# Reading a nanobody interface on a winged helix-turn-helix protein

An arginine, flanked by a proline and an isoleucine, sits in a loop at this site and puts a positive charge beside a hydrophobic patch. The target is a winged helix-turn-helix domain-containing protein from Halieaceae, and the binder is a 120-residue nanobody. All structures and changes in binding described here were computed, and none was measured.

Target sequence: MVRFRIGTVDFFPEAYEVRVAGKPERMQPQVRNVLLCLVRNRGEVVSRETLMKEAWNGRYATDECLTRCIYLLRKQLRDNGLLETVPRIGYCLHNQGHADAPAPPVPPPFTQDPGKRERQPPGSSWFC

Starting nanobody: QVQLQESGGGLVQAGGSLRLSCAASGSLESILYMGWYRQAPGKQRELVAAIFVRGETNYANSVKGRFTISRDNAANTVYLQMNSLKPEDTAVYYCNVLVLGPGGKLLRYWGQGTQVTVSS

Predicted complex (target, then binder):
């Protein structure tokens, strides 16, 4: 059975559960789908749009739905700090050693779309 | 491909001020935001402040009212003005930029870090 270690929590996507200190906790299906998407893109910033598209399998989702899922997910991960909110953009699940790592600058893997954030204006320079 | 050079860290007494600078070079037209993160020993790196391409700002609750992020377009530089510093602000501060890369991919680049130490 596939297992992902997230801090001190083990995630079992096929069983729709996490285990904390060996004790299983059931995950709501949407929370499980959000976590699976983040795990598959671990270390990368995943846009809100990508999360909603992937975790809802192309069905419509609201910003509130995703925010609720992230809230519940953080509780099940025991607020271990590995799940980062990138304001207006999306979320990043850090690698196992991020909270302890001395060399955090790692090139982000590619993900798409800025999520809630307004798109960059055409033809503008960031500093001009 | 964005390169970041941080400066302005140091040792300061509680209640004092510092200004951090982050000079950016490279492919600047695709930047979605620039920001400052910090990491204290034994703690996770956390977002401190960000400024978005349209000028909106975001701050950690712990620094609101004390820290101000700003930019100087002529110098391609983003600043973090840190006032009313507290010992708990002691950390390595990293400049961070998020860019929209090829194929709509989100790329994140980091500076080398600058130490800020606030003595009581």
């Amino acid at each position: 059975m596939v297992r992902f270690r997230i801090g001190t929590v083990d995630f079992f996507p096929e069983a729709y559960e996490v285990r904390v200190a060996g004790k299983p906790e059931r995950m709501q299906p949407q929370v499980r789908n959000v976590l699976l998407c983040l795990v598959r893109n671990r270390g990368e910033v995943v846009s809100r749009e990508t999360l909603m598209k992937e975790a809802w399998n192309g069905r419509y989702a609201t910003d509130e739905c995703l925010t609720r899922c992230i809230y519940l997910l953080r509780k099940q991960l025991r607020d271990n700090g590995l799940l980062e909110t990138v304001p207006r953009i999306g979320y990043c699940l850090h690698n196992q050693g991020h909270a302890d790592a001395p060399a955090p600058p790692v090139p982000p893997p590619f993900t798409q779309d800025p999520g809630k954030r307004e798109r960059q204006p055409p033809g503008s320079s960031w500093f001009c | 491909q964005v390169q970041l050079q941080e400066s302005g860290g140091g040792l300061v007494q509680a209640g004092g001020s510092l200004r951090l600078s982050c000079a950016a070079s490279g492919s600047l037209e695709s930047i979605l935001y620039m920001g400052w993160y910090r990491q204290a020993p034994g703690k996770q790196r956390e977002l401190v402040a960000a400024i978005f391409v349209r000028g909106e700002t975001n701050y950690a609750n712990s620094v609101k009212g004390r820290f101000t992020i700003s930019r100087d377009n002529a110098a391609n530089t983003v600043y973090l003005q840190m006032n009313s510093l507290k010992p708990e602000d002691t950390a390595v501060y990293y400049c961070n930029v998020l860019v929209l890369g090829p194929g709509g991919k989100l790329l994140r680049y980091w500076g080398q870090g600058t130490q800020v130490t606030v003595s009581s």

Numbering is sequential along each chain, with no antibody scheme applied. Every swap was in the nanobody, and each trial was built on and compared with the best design so far, called the working design.

At the start, nanobody Y33, L47, F52, E56, N58 and L98 covered the target's V86–P87–R88–I89 stretch, and L106 lay against target V45 and S47. The target's E84 took a hydrogen bond from framework Y37 and formed a salt bridge with R108 in CDR3.

## Trial 1: V53Q, L98I, R108K

Predicted binding was greatly reduced. In CDR3, L98 had rested on target I89 and R108 had paired with target E84, while V53 in CDR2 had no steady partner. Lysine keeps the charge but offers fewer hydrogen-bond donors than arginine. The variant had no reliable pose, however, so its contacts could not explain the loss.

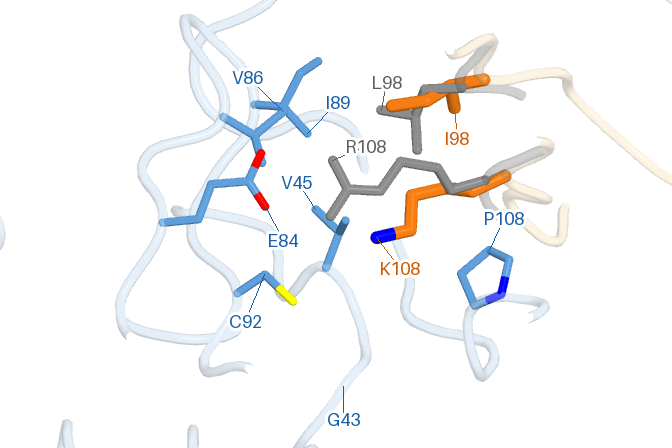
R108K and L98I laid onto the earlier pose near target V45, E84 and I89, with old side chains gray, new ones orange and target residues blue. Only one of the repeated predictions is pictured each time, with dashes for its possible hydrogen bonds; the text goes by what most predictions agree on, which may be fewer bonds.

## Trial 2: Y33F, F52H, N58D

The predicted effect was strongly positive, and this became the working design. In CDR2, D58 kept the asparagine's contact with target P87 and added a salt bridge to target R88. H52 stayed on P87 and R88 and F33, in CDR1, stayed on target V86, but both left target I89 as the pose shifted. The new charge pair is a plausible contributor, though the credit belongs to all three swaps together.

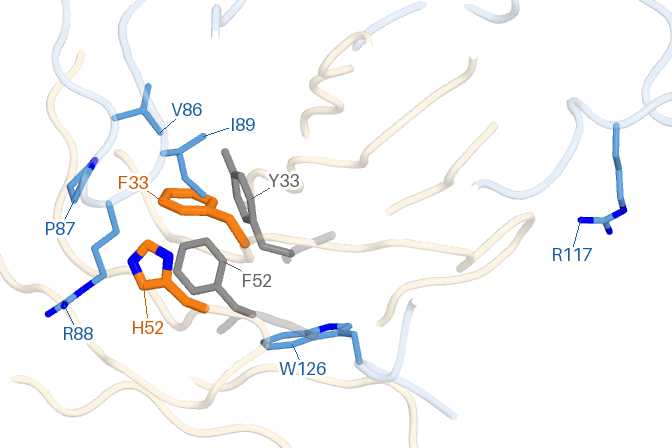
F52H and Y33F beside target V86, P87, R88 and I89.

## Trial 3: S30D, L98F, L100F

These swaps left predicted binding essentially unchanged and were not kept. Position 98 went from touching target V45 and I89 to touching V45 and V86, while positions 30 (CDR1) and 100 (CDR3) remained without steady partners. In the shifted pose, nanobody F33 and L106 picked up I89, but K105 lost its salt bridge to target E44. The gains and losses may have cancelled.

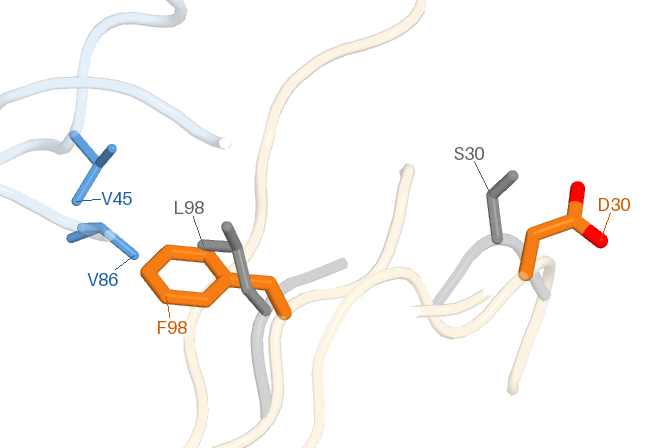
L98F and S30D, with the old binder laid onto the new pose near target V45 and V86.

## Trial 4: M34I, V53I, R108N

Predicted binding fell sharply, and no dependable pose emerged. M34 in CDR1 had lain against W126 and F127 at the target's C-terminus, and V53 had grazed W126. Asparagine is short and neutral, so it could not reproduce R108's salt bridge with target E84. That was a likely cost, but the other swaps may have contributed.

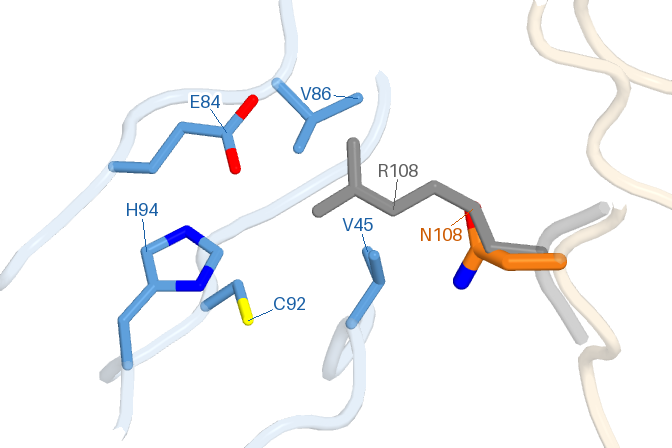
R108N laid onto the earlier pose near target V45, E84 and H94.

## Trial 5: F33Y, L98W, L106R

The predicted effect was strongly negative. All three original side chains had made nonpolar contacts with the target: F33 with V86, L98 with V45 and I89, and L106 with V45 and S47. A bulky tryptophan or a charged arginine might fit that surface poorly, though there was no credible pose in which to check.

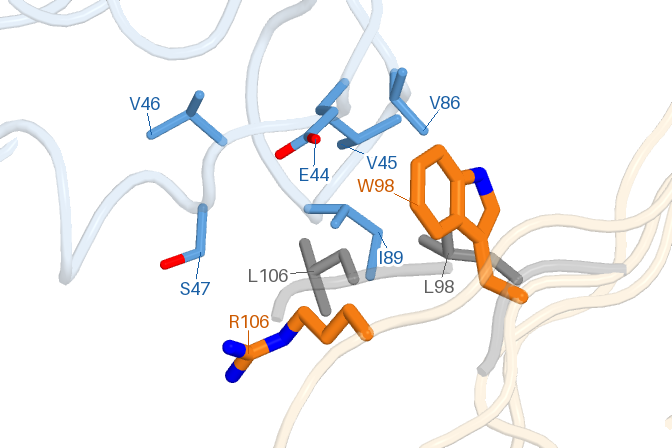
L98W and L106R laid onto the earlier pose near target V45, S47 and I89.

## Trial 6: L100I, P102E, R108N

This combination greatly reduced predicted binding and could not be placed with confidence. Of these CDR3 residues, only R108 had held a steady contact, its salt bridge to target E84. Losing that pair is the simplest explanation, although replacing the proline could also have altered the loop.

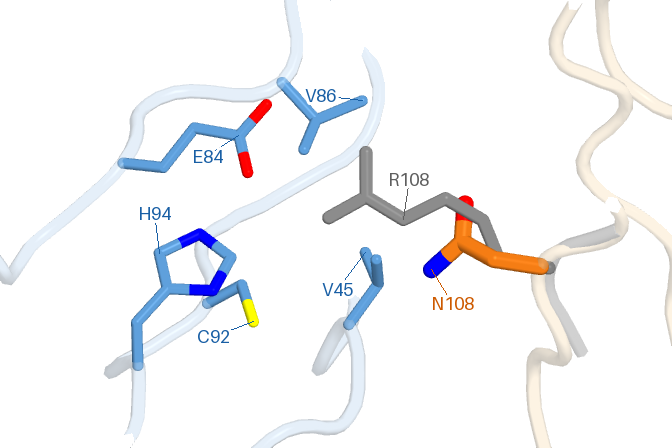
R108N laid onto the earlier pose, with target E84, V86 and C92 among the residues drawn.

## Trial 7: L32Q, V53S, P102S

Predicted binding improved, making this the new working design. Q32 in CDR1 brushed target I89 as the leucine had, S53 gave up a marginal contact with target W126, and position 102 still had no steady partner. The pose shifted and nanobody H52 left target P87. Polar side chains may suit these peripheral positions, but the contacts did not account for the gain.

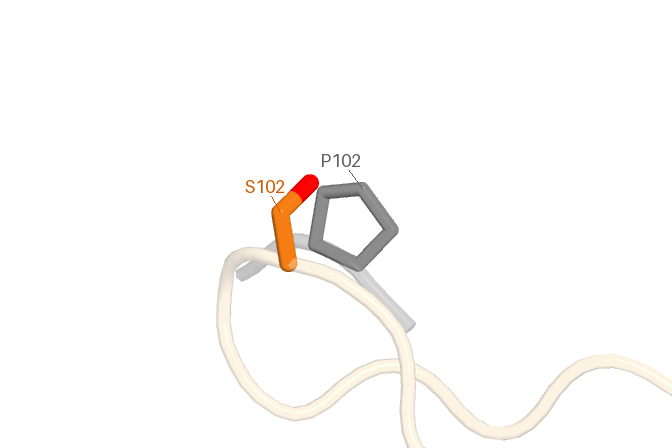
P102S, with the old binder laid onto the new pose and no target residue close enough to draw.

## Trial 8: E56D, L98D, R108L

A large reduction in predicted binding followed, with no trustworthy pose. E56 in CDR2 had leaned on target R88, L98 on target V45, and R108 had bridged to target E84. The CDR3 swaps put a charge where a valine had been the partner and removed one opposite a glutamate. Either mismatch could have been costly.

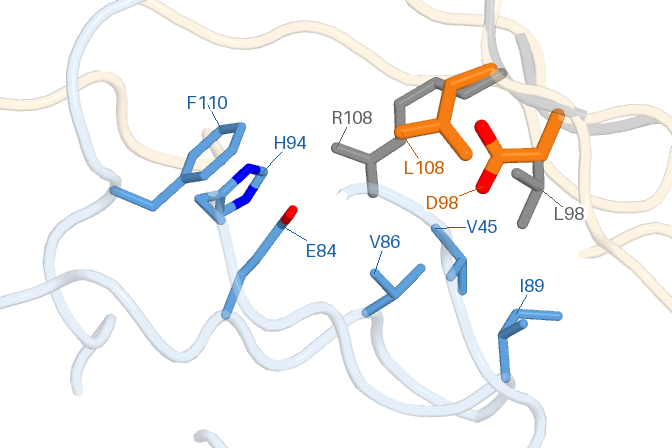
R108L and L98D laid onto the earlier pose near target V45, E84 and V86.

## Trial 9: G103T

Predicted binding stayed about the same, so the glycine remained. Neither side chain at this CDR3 position steadily touched the target. Framework R45 and W110 gained contacts with target P108 and P107, respectively, to no evident benefit.

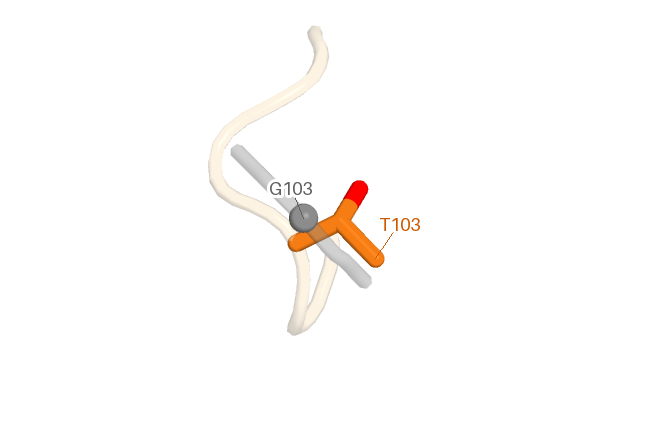
G103T, with no target residue close enough to draw.

## Trial 10: L98I

The predicted effect was positive, and I98 joined the working design. Leucine had packed against target V45, whereas isoleucine only grazed V45 and V86. Its neighbours gained, with nanobody F33 reaching target I89 and R108 settling against V45. The different branching may have let them seat better. The result also suggests that L98I was not by itself behind the loss in trial 1.

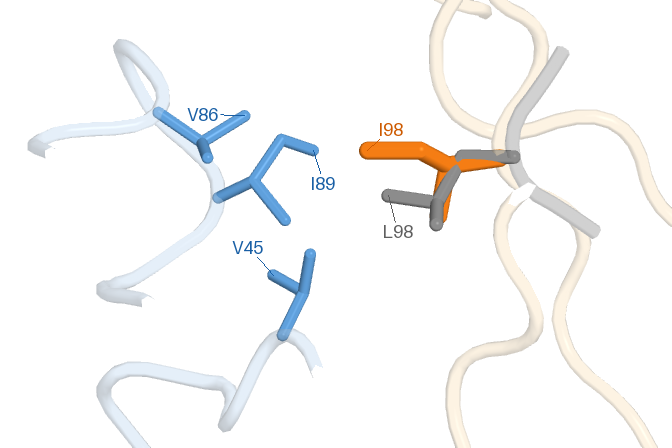
L98I beside target V45, V86 and I89.

## Trial 11: L106T

Predicted binding was reduced, and the leucine stayed. In CDR3, threonine made a hydrogen bond to the backbone of target V45 but gave up the leucine's packing against V45 and S47. Nonpolar coverage appeared to be worth more here, perhaps because a new hydrogen bond largely replaces one already made with water.

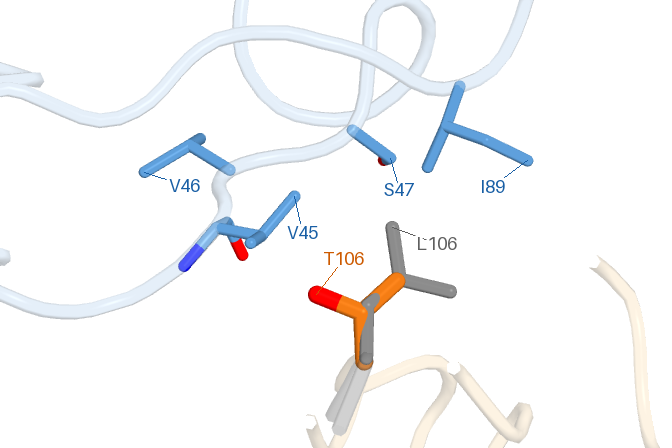
L106T beside target V45, V46 and S47.

## Trial 12: F33M, E56Y, R108K

The effect on predicted binding was large and negative. M33 still touched target V86 and I89, and Y56 still touched target R88. K108 kept target V45 and the E84 salt bridge, and even added a bridge to target D100. The pose shifted, with nanobody D58 gaining packing on R88 and framework Q44 leaving target T111. With so much preserved, the contacts did not explain the size of the drop.

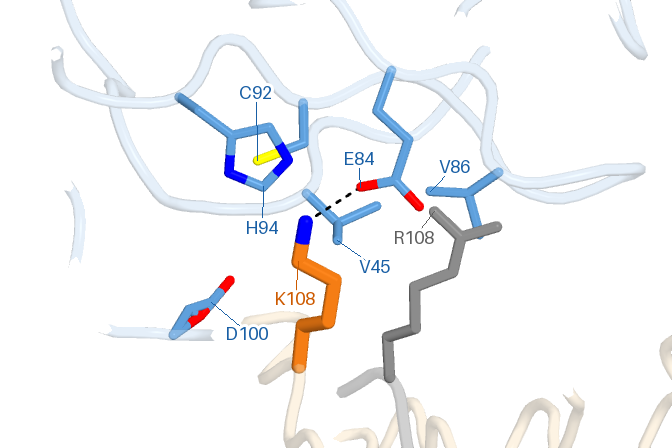
R108K near target V45, E84 and D100.

## Trial 13: E56Y

Alone, this swap left predicted binding about level and was not adopted. Tyrosine lay against target R88 as glutamate had, so an acid seemed unnecessary here. The pose moved, nanobody H52 regained target P87, and Q44 again left target T111. This points to F33M, R108K or the combination of swaps as the trouble in trial 12.

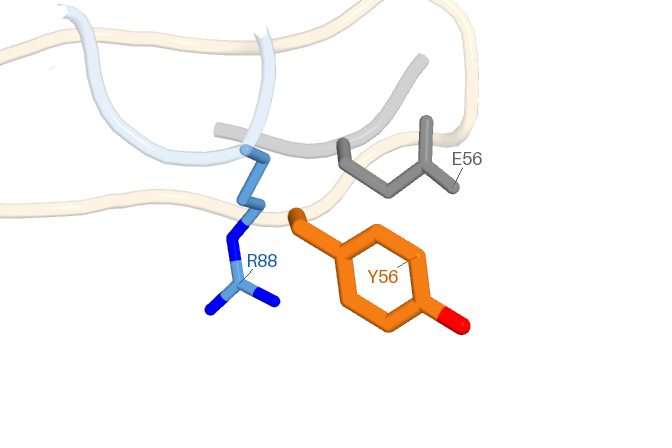
E56Y beside target R88.

## Trial 14: K105T, L106S, R108F

Predicted binding dropped steeply with these CDR3 swaps. T105 traded the salt bridge to target E44 for a hydrogen bond and packing on N41, E44 and V46. S106 kept target V45, adding a backbone hydrogen bond, but lost S47. F108 touched target V45, C92 and H94 but could not bridge to E84. The shifted pose added packing elsewhere too, yet this apparently did not repay the loss of the charge pairs and the leucine.

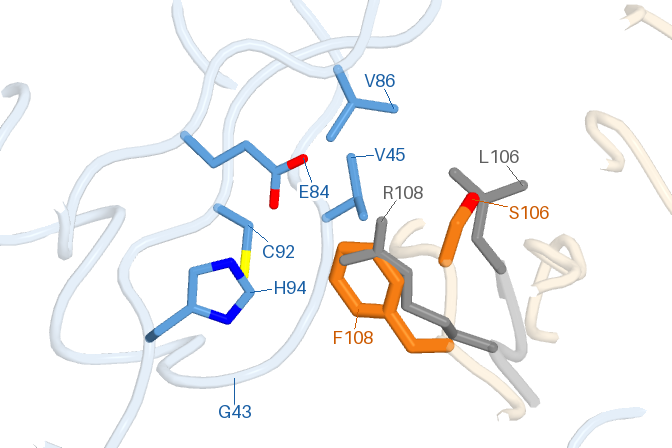
R108F and L106S, with the old binder laid onto the new pose near target V45, E84, C92 and H94.

## Trial 15: F33L, T57Y, I98Y

The predicted effect was heavily negative, and the pose was too uncertain to read. F33 had covered target V86 and I89, I98 had grazed V45 and V86, and T57 in CDR2 had just reached R88. Removing the ring at 33 while enlarging 98 may have spoiled the hydrophobic fit, but no swap could be singled out.

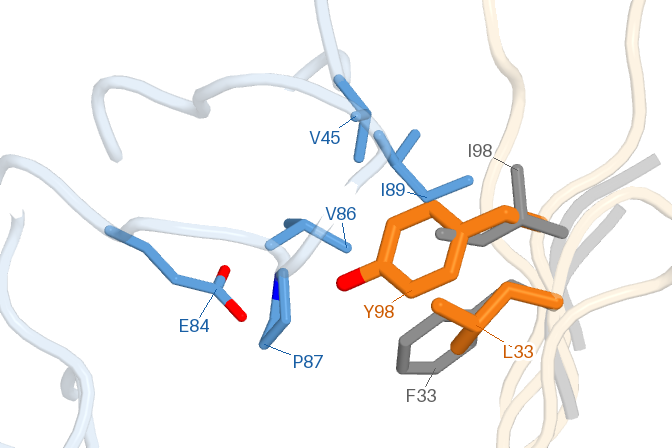
F33L and I98Y laid onto the earlier pose near target V45, V86 and I89.

## Trial 16: H52D

Predicted binding was effectively unchanged, and the histidine was retained. Aspartate turned a packing contact with target R88 into a salt bridge, and nanobody E56 gained a backbone hydrogen bond to R88. With D58 already paired to that arginine, another acid may have had little to add.

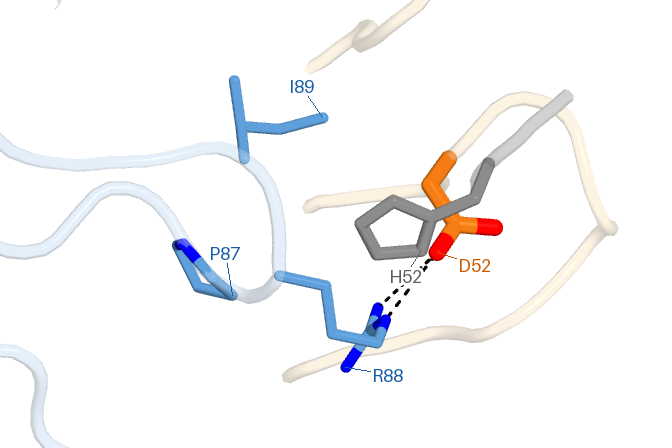
H52D near target P87, R88 and I89.

## Trial 17: D58L

The predicted effect was roughly neutral, so D58 stayed. Leucine kept target P87 but lost the R88 salt bridge. As the pose shifted, nanobody H52 gained a hydrogen bond to the P87 backbone and contact with target I89, while E56 left R88. The rearrangement may have compensated, which cautions against crediting trial 2 to that bridge alone.

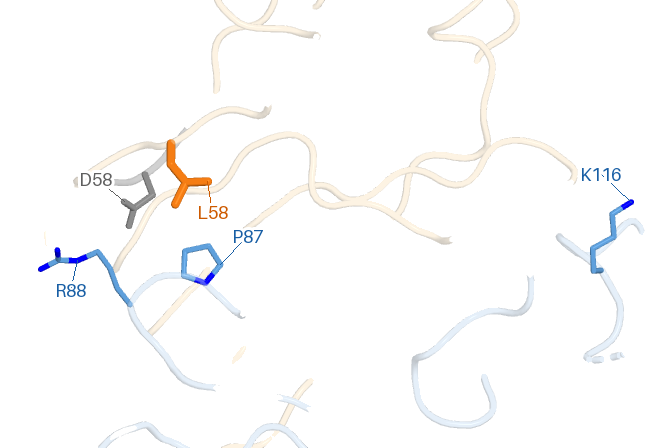
D58L near target P87, R88 and K116.

## The final design

The best design overall came from trial 10 and carried L32Q, Y33F, F52H, V53S, N58D, L98I and P102S. Its predicted binding was greatly improved over the start, and its interface was modelled with confidence.

Final nanobody: QVQLQESGGGLVQAGGSLRLSCAASGSLESIQFMGWYRQAPGKQRELVAAIHSRGETDYANSVKGRFTISRDNAANTVYLQMNSLKPEDTAVYYCNVIVLGSGGKLLRYWGQGTQVTVSS

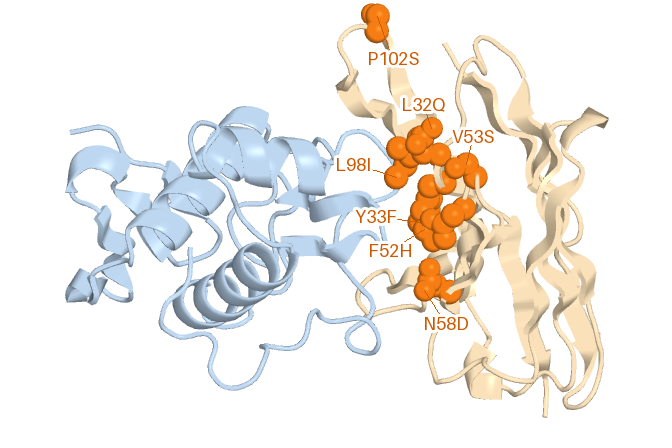
The whole final complex, with the target pale blue, the binder pale orange and side chains that differ from the start as orange spheres.

## What this target wants from a binder

The predictions favor nonpolar cover over the target's V45, V86 and I89, supplied by nanobody F33, I98 and L106. Single swaps supported isoleucine over leucine at 98 and leucine over threonine at 106. Phenylalanine at 98 was tolerated in combination, whereas tryptophan, tyrosine and aspartate appeared only in much poorer variants.

They also favor positive partners for the target's glutamates: K105 for E44 and, especially, R108 for E84. Every variant that replaced R108, even with lysine, had far weaker predicted binding, although that swap was never made alone. Framework Y37 on target E84, L47 on P87, and Q44 and R45 on the P107–T111 stretch also carried the modelled interface but were never varied.

Target R88 was more forgiving, since nanobody positions 52, 56 and 58 each accepted a change of charge with little predicted effect. The predictions argue mainly against giving up R108 or the ring at 33, and against trading nonpolar packing at 106 for a hydrogen bond.